Mutating a minibinder against a winged helix-turn-helix protein

The target is a winged helix-turn-helix domain-containing protein from Methylococcaceae.

Target sequence: MVGHLCLDTTQQRILVYEEAFHLTSGEYKVLELLMLQTGKVVTKERIAQRLASDGEGISDNAVEIYIHRLRKRIERYGVMIRTVRGLGYLLVAAHD

Starting binder: SSEEEEEEEEERKRLIYELGDAMDDIAEALSGGDEDIIDELIHNFAKGSEKSRKSADKAIEESAELLRSKGFSEEQIEKLVNAMRRVVAAR

In silico complex, binder last:
Amino acid sequence: MVGHLCLDTTQQRILVYEEAFHLTSGEYKVLELLMLQTGKVVTKERIAQRLASDGEGISDNAVEIYIHRLRKRIERYGVMIRTVRGLGYLLVAAHD
Amino acid sequence: SSEEEEEEEEERKRLIYELGDAMDDIAEALSGGDEDIIDELIHNFAKGSEKSRKSADKAIEESAELLRSKGFSEEQIEKLVNAMRRVVAAR
Repeated sequence: MVGHLCLDTTQQRILVYEEAFHLTSGEYKVLELLMLQTGKVVTKERIAQRLASDGEGISDNAVEIYIHRLRKRIERYGVMIRTVRGLGYLLVAAHD
Repeated sequence: SSEEEEEEEEERKRLIYELGDAMDDIAEALSGGDEDIIDELIHNFAKGSEKSRKSADKAIEESAELLRSKGFSEEQIEKLVNAMRRVVAAR
């Protein structure tokens, strides 16, 4: 659990206050990765690999769109996604 | 030049945010039924827009056709298409 978010790996979803948080498959993959690595930088390349099928790349613009949409929707739940310029992103609790 | 690079990056981020907001509007209209369309829109746009001007235009057209096939209004489609074109033009 980070802030008010809870990762449910059994059902492959995120919960907020015991309710399912509505995410696309790609959004879940990104947020799951950030939550599993809470407090550690996850590179843009690592996020792109998580979103891609084998042998296909996903651009930095795609990663940035996912991050923007997620940041807007989770910020109110006691977490934030920080950008580490030139490297990637990390998820932290808002009070850390 | 450092200030110019920061201003260009801020403008690019602003355009990416506008595209993300347009995709939020599409997601709301889906009512949880076919949410993976959003993933497809993002992936098609990102893949096409990095290869060539022609590939970017084709990816935008394919996104519009996908939304038409799902019954979206031309107004909703135009909003997304315009946001995509702005990101492409800023490169």

All structures here are computed models, and every binding outcome is a prediction drawn from them rather than a measurement.

Round 1. Binder Tyr17 rests on target His68, and binder Glu50 hydrogen-bonds to target Ser59. With proline in place of Tyr17 and arginine in place of Glu50, does the binder hold on more tightly? Result: Seemingly not; its predicted grip stays similar, so the starting design remains the parent sequence. Pro17 keeps the His68 contacts, while Arg50 lies against target Gly57 and Ser59. Neither original side chain looks essential.

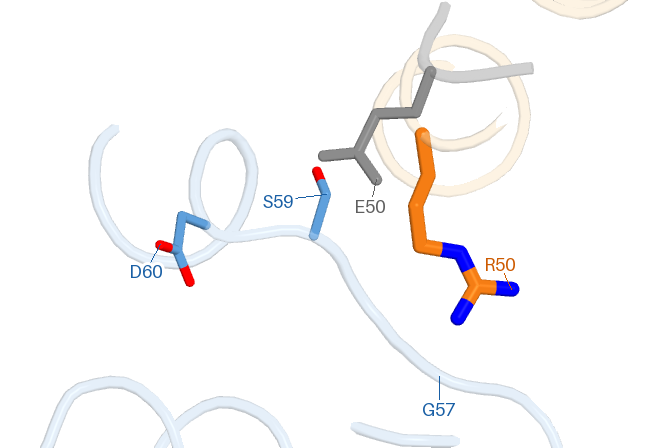
Arginine in place of Glu50 near target Gly57, Ser59 and Asp60, with the old side chain gray, the new orange and target residues blue. Dashes in these pictures mark polar contacts in a single prediction; the text goes by what most predictions agree on, which may be fewer bonds.

Round 2. Binder Ala27 grazes target Arg69, Asp39 hydrogen-bonds to target Thr24, Ser25, Gly26 and Tyr66, and His43 contacts target Ile58 and Tyr66. Do glutamate in place of Ala27, glutamine in place of Asp39 and valine in place of His43 weaken binding? Result: Yes, the model says they do. Glu27 gains salt bridges to target Arg69 and Arg73, but Val43 loses touch and the bonds to Ser25 vanish, which probably outweighs the gain.

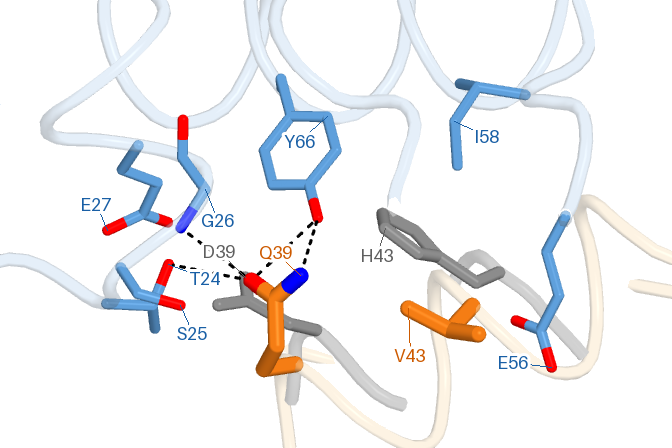
Glutamine in place of Asp39 and valine in place of His43, with target Thr24, Ser25, Gly26, Ile58 and Tyr66.

Round 3. Binder Asp36 hydrogen-bonds to target Ser25, Ala46 barely reaches target Ser59 and Ala62, and Lys47 brushes target Glu56. Gain, loss or no change from glutamate in place of Asp36, phenylalanine in place of Ala46 and arginine in place of Lys47? Result: A predicted gain, and all three join the parent sequence. Glu36 keeps the Ser25 bonds and adds target Thr24, Phe46 covers target Asn61, Ala62 and Ile65, and Arg47 forms a salt bridge with Glu56. Burying more surface and pairing charges could both help.

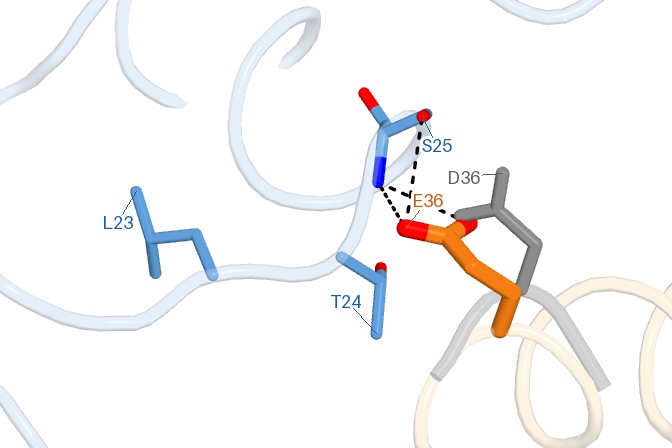
Glutamate in place of Asp36, beside target Leu23, Thr24 and Ser25.

Round 4. Binder Tyr17 lies on target His68, Asp24 forms salt bridges with target Arg69 and Lys72, and Asn44 has no lasting partner. Do asparagine in place of Tyr17, serine in place of Asp24 and tyrosine in place of Asn44 tend to improve or spoil binding? Result: They tend to spoil predicted binding. Asn17 adds a hydrogen bond to His68 and Tyr44 stays unengaged. Ser24 only hydrogen-bonds to Arg69, so the lost charge pairing is the likeliest cost.

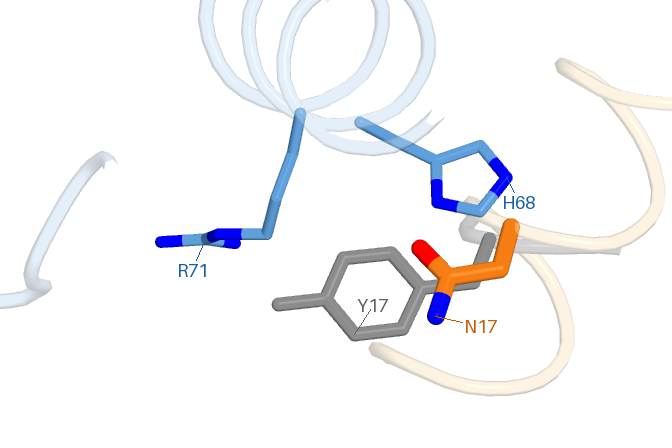
Asparagine in place of Tyr17, with target His68 and Arg71.

Round 5. Binder Glu35 hydrogen-bonds to target His22, and Ile42 sits against target Ala62, Ile65 and Tyr66. Does lysine in place of Glu35, with tryptophan in place of Ile42, tighten the hold? Result: Seemingly not; the modelled grip is similar, and the parent sequence stays. Lys35 leaves His22, suggesting that bond is dispensable. Trp42 still covers Ile65 and Tyr66, perhaps preserving enough hydrophobic contact.

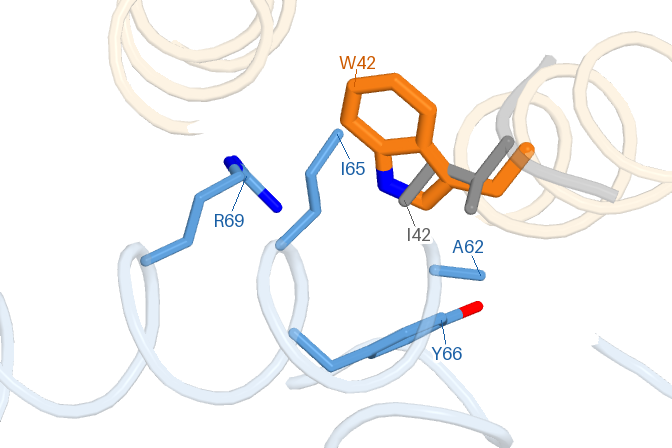
Tryptophan in place of Ile42, with target Ala62, Ile65, Tyr66 and Arg69.

Round 6. Binder Arg12 hydrogen-bonds to target Asn61 and pairs with target Glu64, which binder Lys13 just reaches. Do aspartate in place of Arg12 and arginine in place of Lys13 weaken binding? Result: Yes, predicted binding falls sharply. The model cannot place this variant reliably, so its contacts are unknown. An acid facing Glu64 plausibly turns attraction into repulsion.

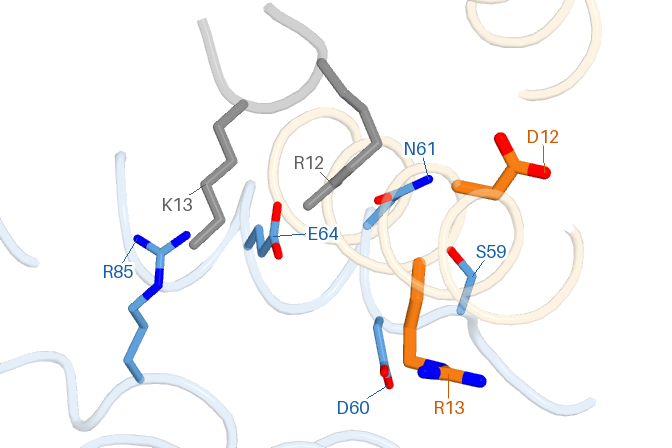
Aspartate in place of Arg12 and arginine in place of Lys13, overlaid on the parent's pose near target Asn61 and Glu64.

Round 7. Binder Tyr17 touches target His68, and Phe46 covers target Asn61, Ala62 and Ile65. Gain, loss or no change from asparagine in place of Tyr17 and tyrosine in place of Phe46? Result: No predicted change, and neither is kept. Tyr46 retains the ring's contacts and adds target Ser59, so either aromatic seems to fit. Asn17 again bonds to His68, and its apparent harmlessness supports blaming Ser24 in round 4.

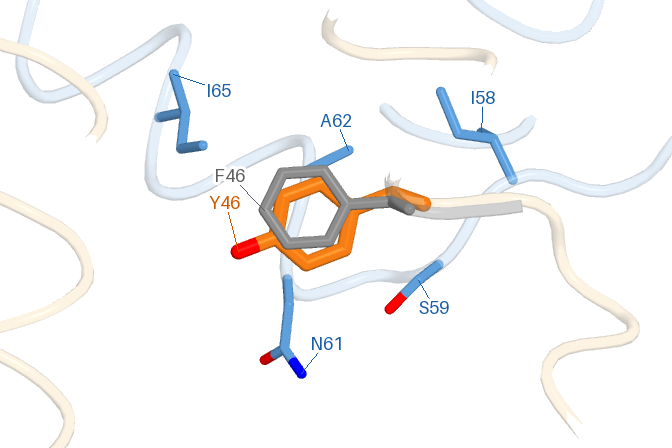
Tyrosine in place of Phe46, with target Ser59, Asn61, Ala62 and Ile65.

Round 8. Binder Tyr17 and Asp21 contact target His68, Asp21 also pairs with target Lys72, and Glu50 bonds to target Ser59. Do methionine in place of Tyr17, glutamate in place of Asp21 and aspartate in place of Glu50 improve or spoil binding? Result: They seem to do neither in the prediction, and the parent sequence stands. All three new residues make only glancing contact. Binder Asp24 picks up a hydrogen bond to His68, which may compensate.

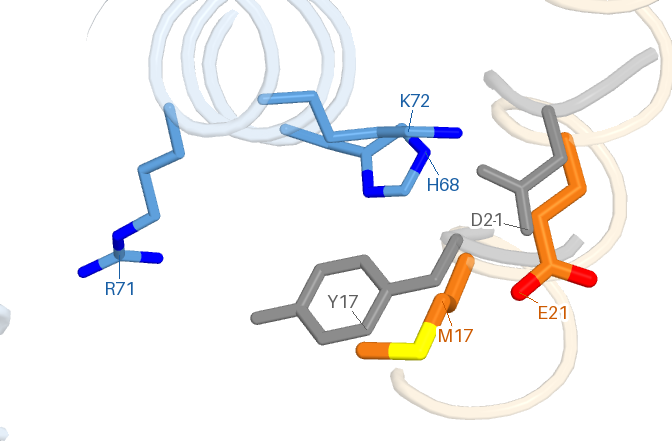
Methionine in place of Tyr17 and glutamate in place of Asp21, with target His68, Arg71 and Lys72.

Round 9. Binder Asp21 engages target His68 and Lys72, Glu35 meets target His22, and Ile42 covers target Ala62, Ile65 and Tyr66. Do valine in place of Asp21, aspartate in place of Glu35 and serine in place of Ile42 give a tighter hold? Result: Seemingly not; the predicted grip loosens greatly. Val21 only skims His68, Asp35 still bonds to His22, and Ser42 touches Tyr66 alone. Since round 8 tolerates losing Asp21's contacts, the small polar serine on a hydrophobic patch is the main suspect, though the lost charge at 21 may contribute.

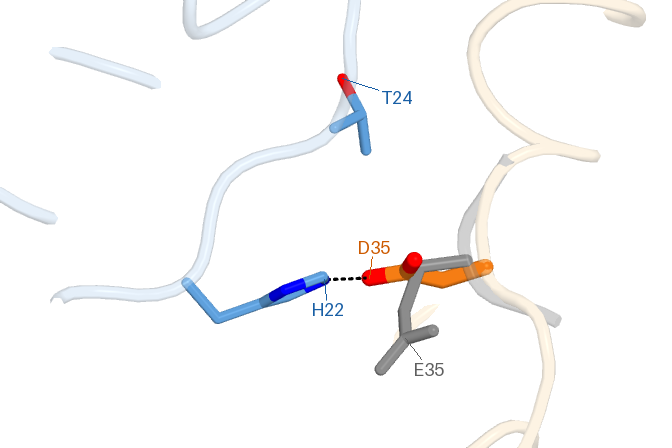
Aspartate in place of Glu35, with target His22 and Thr24.

Round 10. Binder Arg12 engages target Asn61 and Glu64, while Phe46 lies over target Asn61, Ala62 and Ile65. Do glutamine in place of Arg12 and glutamate in place of Phe46 weaken binding? Result: Yes, as modelled they do. Gln12 finds no stable partner, and Glu46 bonds to target Ser59 but abandons Ile65. Losing either the salt bridge or the nonpolar cover could explain it.

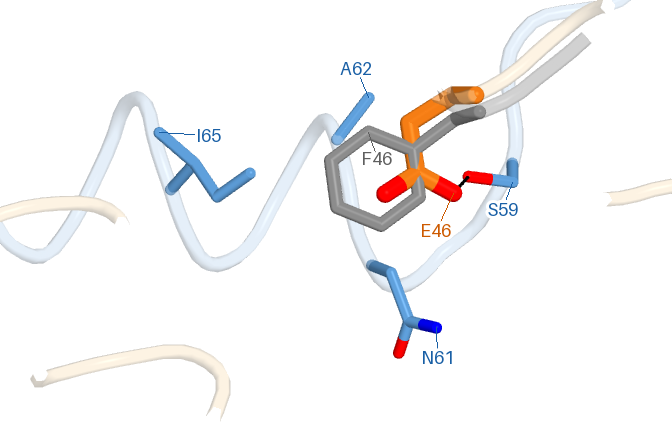
Glutamate in place of Phe46, with target Ser59, Asn61, Ala62 and Ile65.

Round 11. Binder Asp24 pairs with target Arg69 and Lys72, and Phe46 rests on target Asn61, Ala62 and Ile65. Gain, loss or no change from serine in place of Asp24 and glutamate in place of Phe46? Result: A predicted loss. Ser24 has just a hydrogen bond to Arg69, and Glu46 touches only target Ser59. These polar contacts appear to be poor substitutes for salt bridges and aromatic packing.

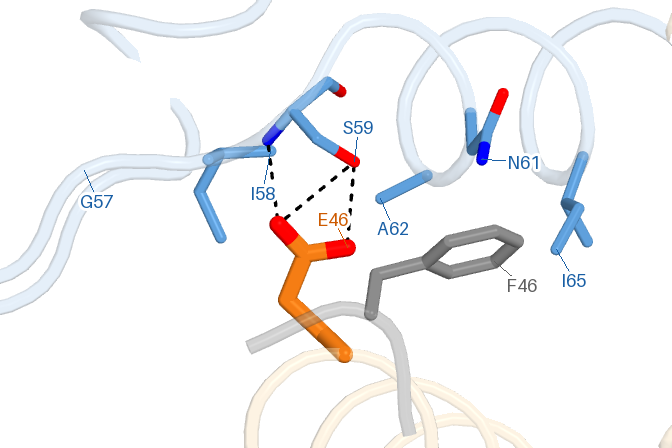
Glutamate in place of Phe46, with target Gly57, Ile58, Ser59, Asn61, Ala62 and Ile65.

Round 12. Binder Glu35 bonds to target His22, and Glu50 to target Ser59. Do proline in place of Glu35 and tyrosine in place of Glu50 tend to improve or spoil binding? Result: They tend to spoil it, by the model's estimate. Pro35 leans on target Thr24, Tyr50 bonds to target Asn61, and binder His43 leaves target Tyr66. Similar contact losses are tolerated earlier, so the cause is unclear; proline may disturb the binder's second helix.

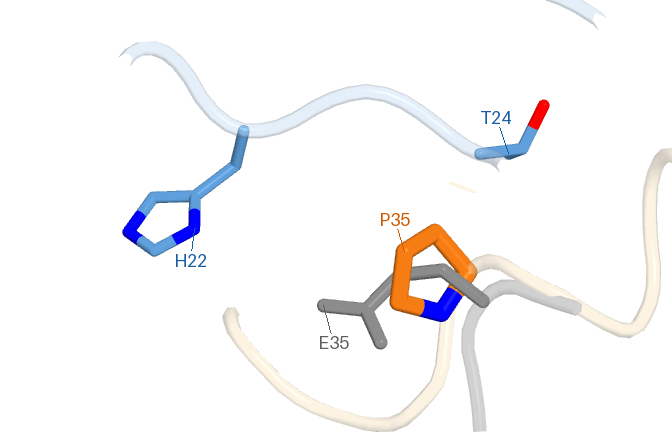
Proline in place of Glu35, with target His22 and Thr24.

Round 13. Binder Met23 grazes target Arg69, while His43 lies against target Leu51, Ile58 and Tyr66, hydrogen-bonding to the last. With leucine in place of both Met23 and His43, does the binder hold on more tightly? Result: Seemingly yes; predicted binding improves, and both enter the parent sequence. Leu23 settles on target Ile65 and Leu43 on Ile58. Matching nonpolar side chains may be worth more than the lost hydrogen bond.

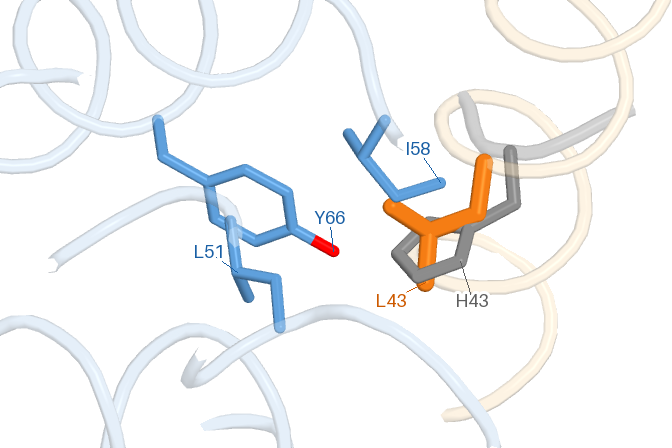
Leucine in place of His43, with target Leu51, Ile58 and Tyr66.

Round 14. Binder Gly32, in a loop, and Ser55, in the third helix, have no lasting target contact. Do proline in place of Gly32 and arginine in place of Ser55 weaken binding? Result: No, they are predicted to strengthen it, and both are carried forward. Pro32 stays clear of the target and Arg55 only brushes target Glu56, so their own contacts explain little. Backbone hydrogen bonds do appear from binder Phe46 to target Ser59 and binder Gly48 to target Gly57, perhaps reflecting a better-seated binder.

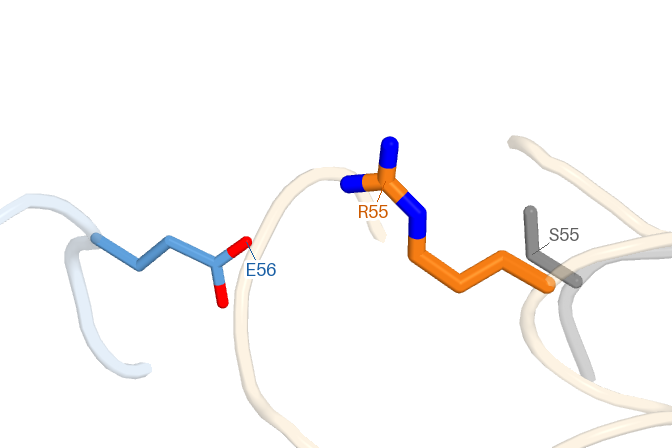
Arginine in place of Ser55, with target Glu56.

Round 15. Binder Asp39 bonds to target Thr24, Tyr66 and the backbone of Ser25 and Gly26. Binder Leu43 touches target Ile58 and Tyr66, and Phe46 spans target Ser59, Asn61, Ala62 and Ile65. Gain, loss or no change from asparagine in place of Asp39, isoleucine in place of Leu43 and leucine in place of Phe46? Result: A large predicted loss. Asn39 gives up the backbone bonds, Ile43 loses Tyr66 and Leu46 loses Ser59. Aspartate's charge probably suits the free backbone NH groups where the target helix begins, though any of the three could be responsible.

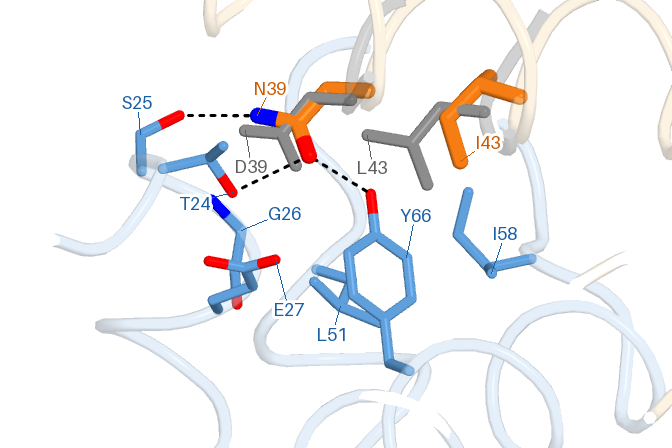
Asparagine in place of Asp39 and isoleucine in place of Leu43, with target Thr24, Ser25, Gly26, Ile58 and Tyr66.

Round 16. Binder Tyr17 rests on target His68, and Asp24 pairs with target Arg69 and Lys72. Do leucine in place of Tyr17 and tyrosine in place of Asp24 improve or spoil binding? Result: They are predicted to spoil it. Leu17 keeps the His68 contact, but Tyr24 merely lies against Lys72. With position 17 so accommodating earlier, the missing salt bridges are the likely cause.

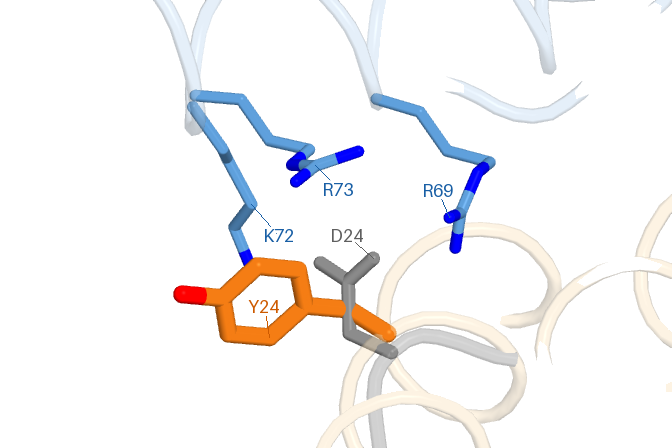
Tyrosine in place of Asp24, with target Arg69, Lys72 and Arg73.

Round 17. Binder Ile16 touches target Asn61, Glu64 and Ile65, and Ile42 touches target Ala62, Ile65 and Tyr66. Do phenylalanine in place of Ile16 and leucine in place of Ile42 tighten the hold? Result: Seemingly not; the computed grip loosens. Phe16 keeps the same partners. Leu42 loses Ala62, but so does the tolerated tryptophan of round 5, leaving the contacts without a clear explanation.

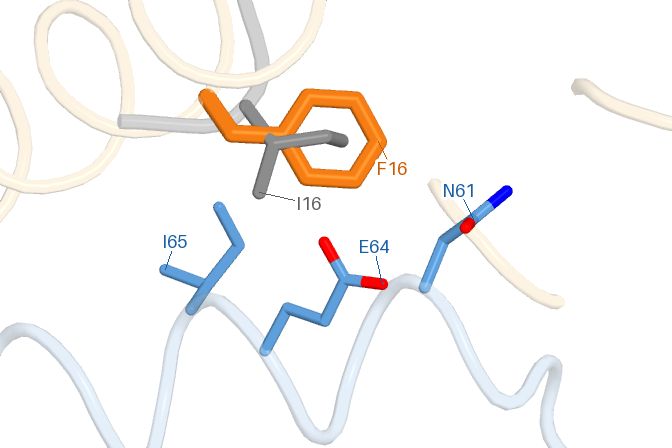
Phenylalanine in place of Ile16, with target Asn61, Glu64 and Ile65.

Round 18. Binder Arg12 and Ile16 both meet target Asn61 and Glu64, Ile16 also touches target Ile65, and Leu43 rests on target Ile58 and Tyr66. Do asparagine in place of both Arg12 and Leu43, and tyrosine in place of Ile16, weaken binding? Result: Yes, predicted binding drops steeply. Tyr16 adds a hydrogen bond to Asn61, but Asn12 disengages and Asn43 scarcely reaches Ile58. Giving up a salt bridge and hydrophobic packing together probably accounts for it.

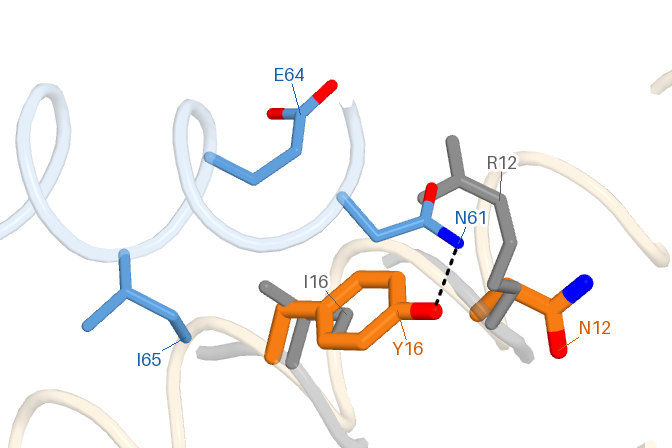
Tyrosine in place of Ile16 and asparagine in place of Arg12, with target Asn61, Glu64 and Ile65.

Round 19. Binder Asp24 pairs with target Arg69 and Lys72, Arg47 pairs with target Glu56, and Glu50 bonds to target Ser59 and Asn61. Gain, loss or no change from tyrosine in place of Asp24, glutamate in place of Arg47 and alanine in place of Glu50? Result: A large predicted loss. Tyr24 only leans on Lys72, and Ala50 on target Ile58. Glu47 bonds to target Ser53 but sits near Glu56, so repulsion likely compounds the lost salt bridges.

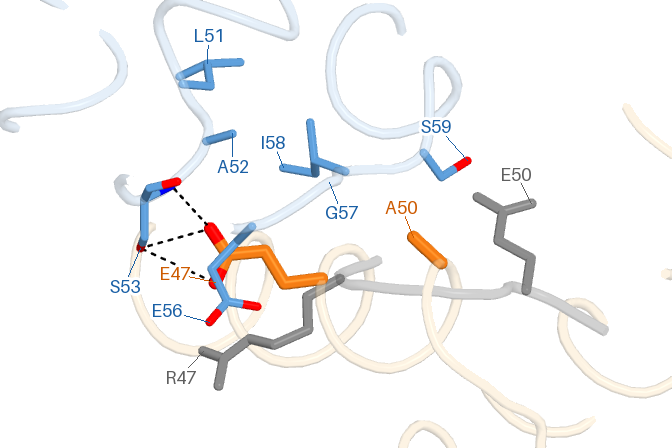
Glutamate in place of Arg47 and alanine in place of Glu50, with target Ser53, Glu56, Ile58 and Ser59.

The best design is the parent sequence from round 14, carrying Leu23, Pro32, Glu36, Leu43, Phe46, Arg47 and Arg55. Its modelled interface is confident, and it is predicted to bind far better than the starting binder.

Final binder: SSEEEEEEEEERKRLIYELGDALDDIAEALSPGDEEIIDELILNFFRGSEKSRKRADKAIEESAELLRSKGFSEEQIEKLVNAMRRVVAAR

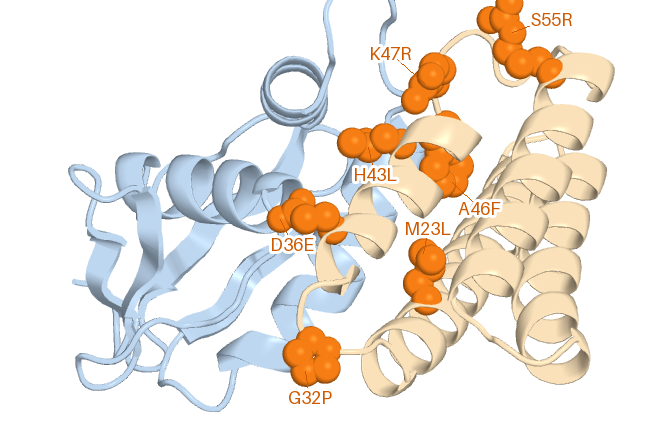
The final complex, with the target pale blue, the binder pale orange and side chains that differ from the start as orange spheres.

What does this target want from a binder? Mutations always come in groups here, so each position's role is an inference. The predictions favor nonpolar cover for target Ile58, Ala62, Ile65 and Tyr66: isoleucine at binder position 16, a sizeable hydrophobe such as isoleucine or tryptophan at 42, leucine at 43 and an aromatic ring at 46. Around that patch they favor matched charges, with binder Arg12 facing target Glu64, binder Arg47 facing target Glu56, and binder Asp24 facing target Arg69 and Lys72. Binder Glu36 and Asp39 supply acids that hydrogen-bond to the target's stretch from Thr24 to Gly26. Binder positions 17, 35 and 50 accept several substitutions. The predictions disfavor acids at binder positions 12, 46 and 47, small polar residues at 42 and 43, aromatic rings at 16, and removing the charge at 12, 24 or 39.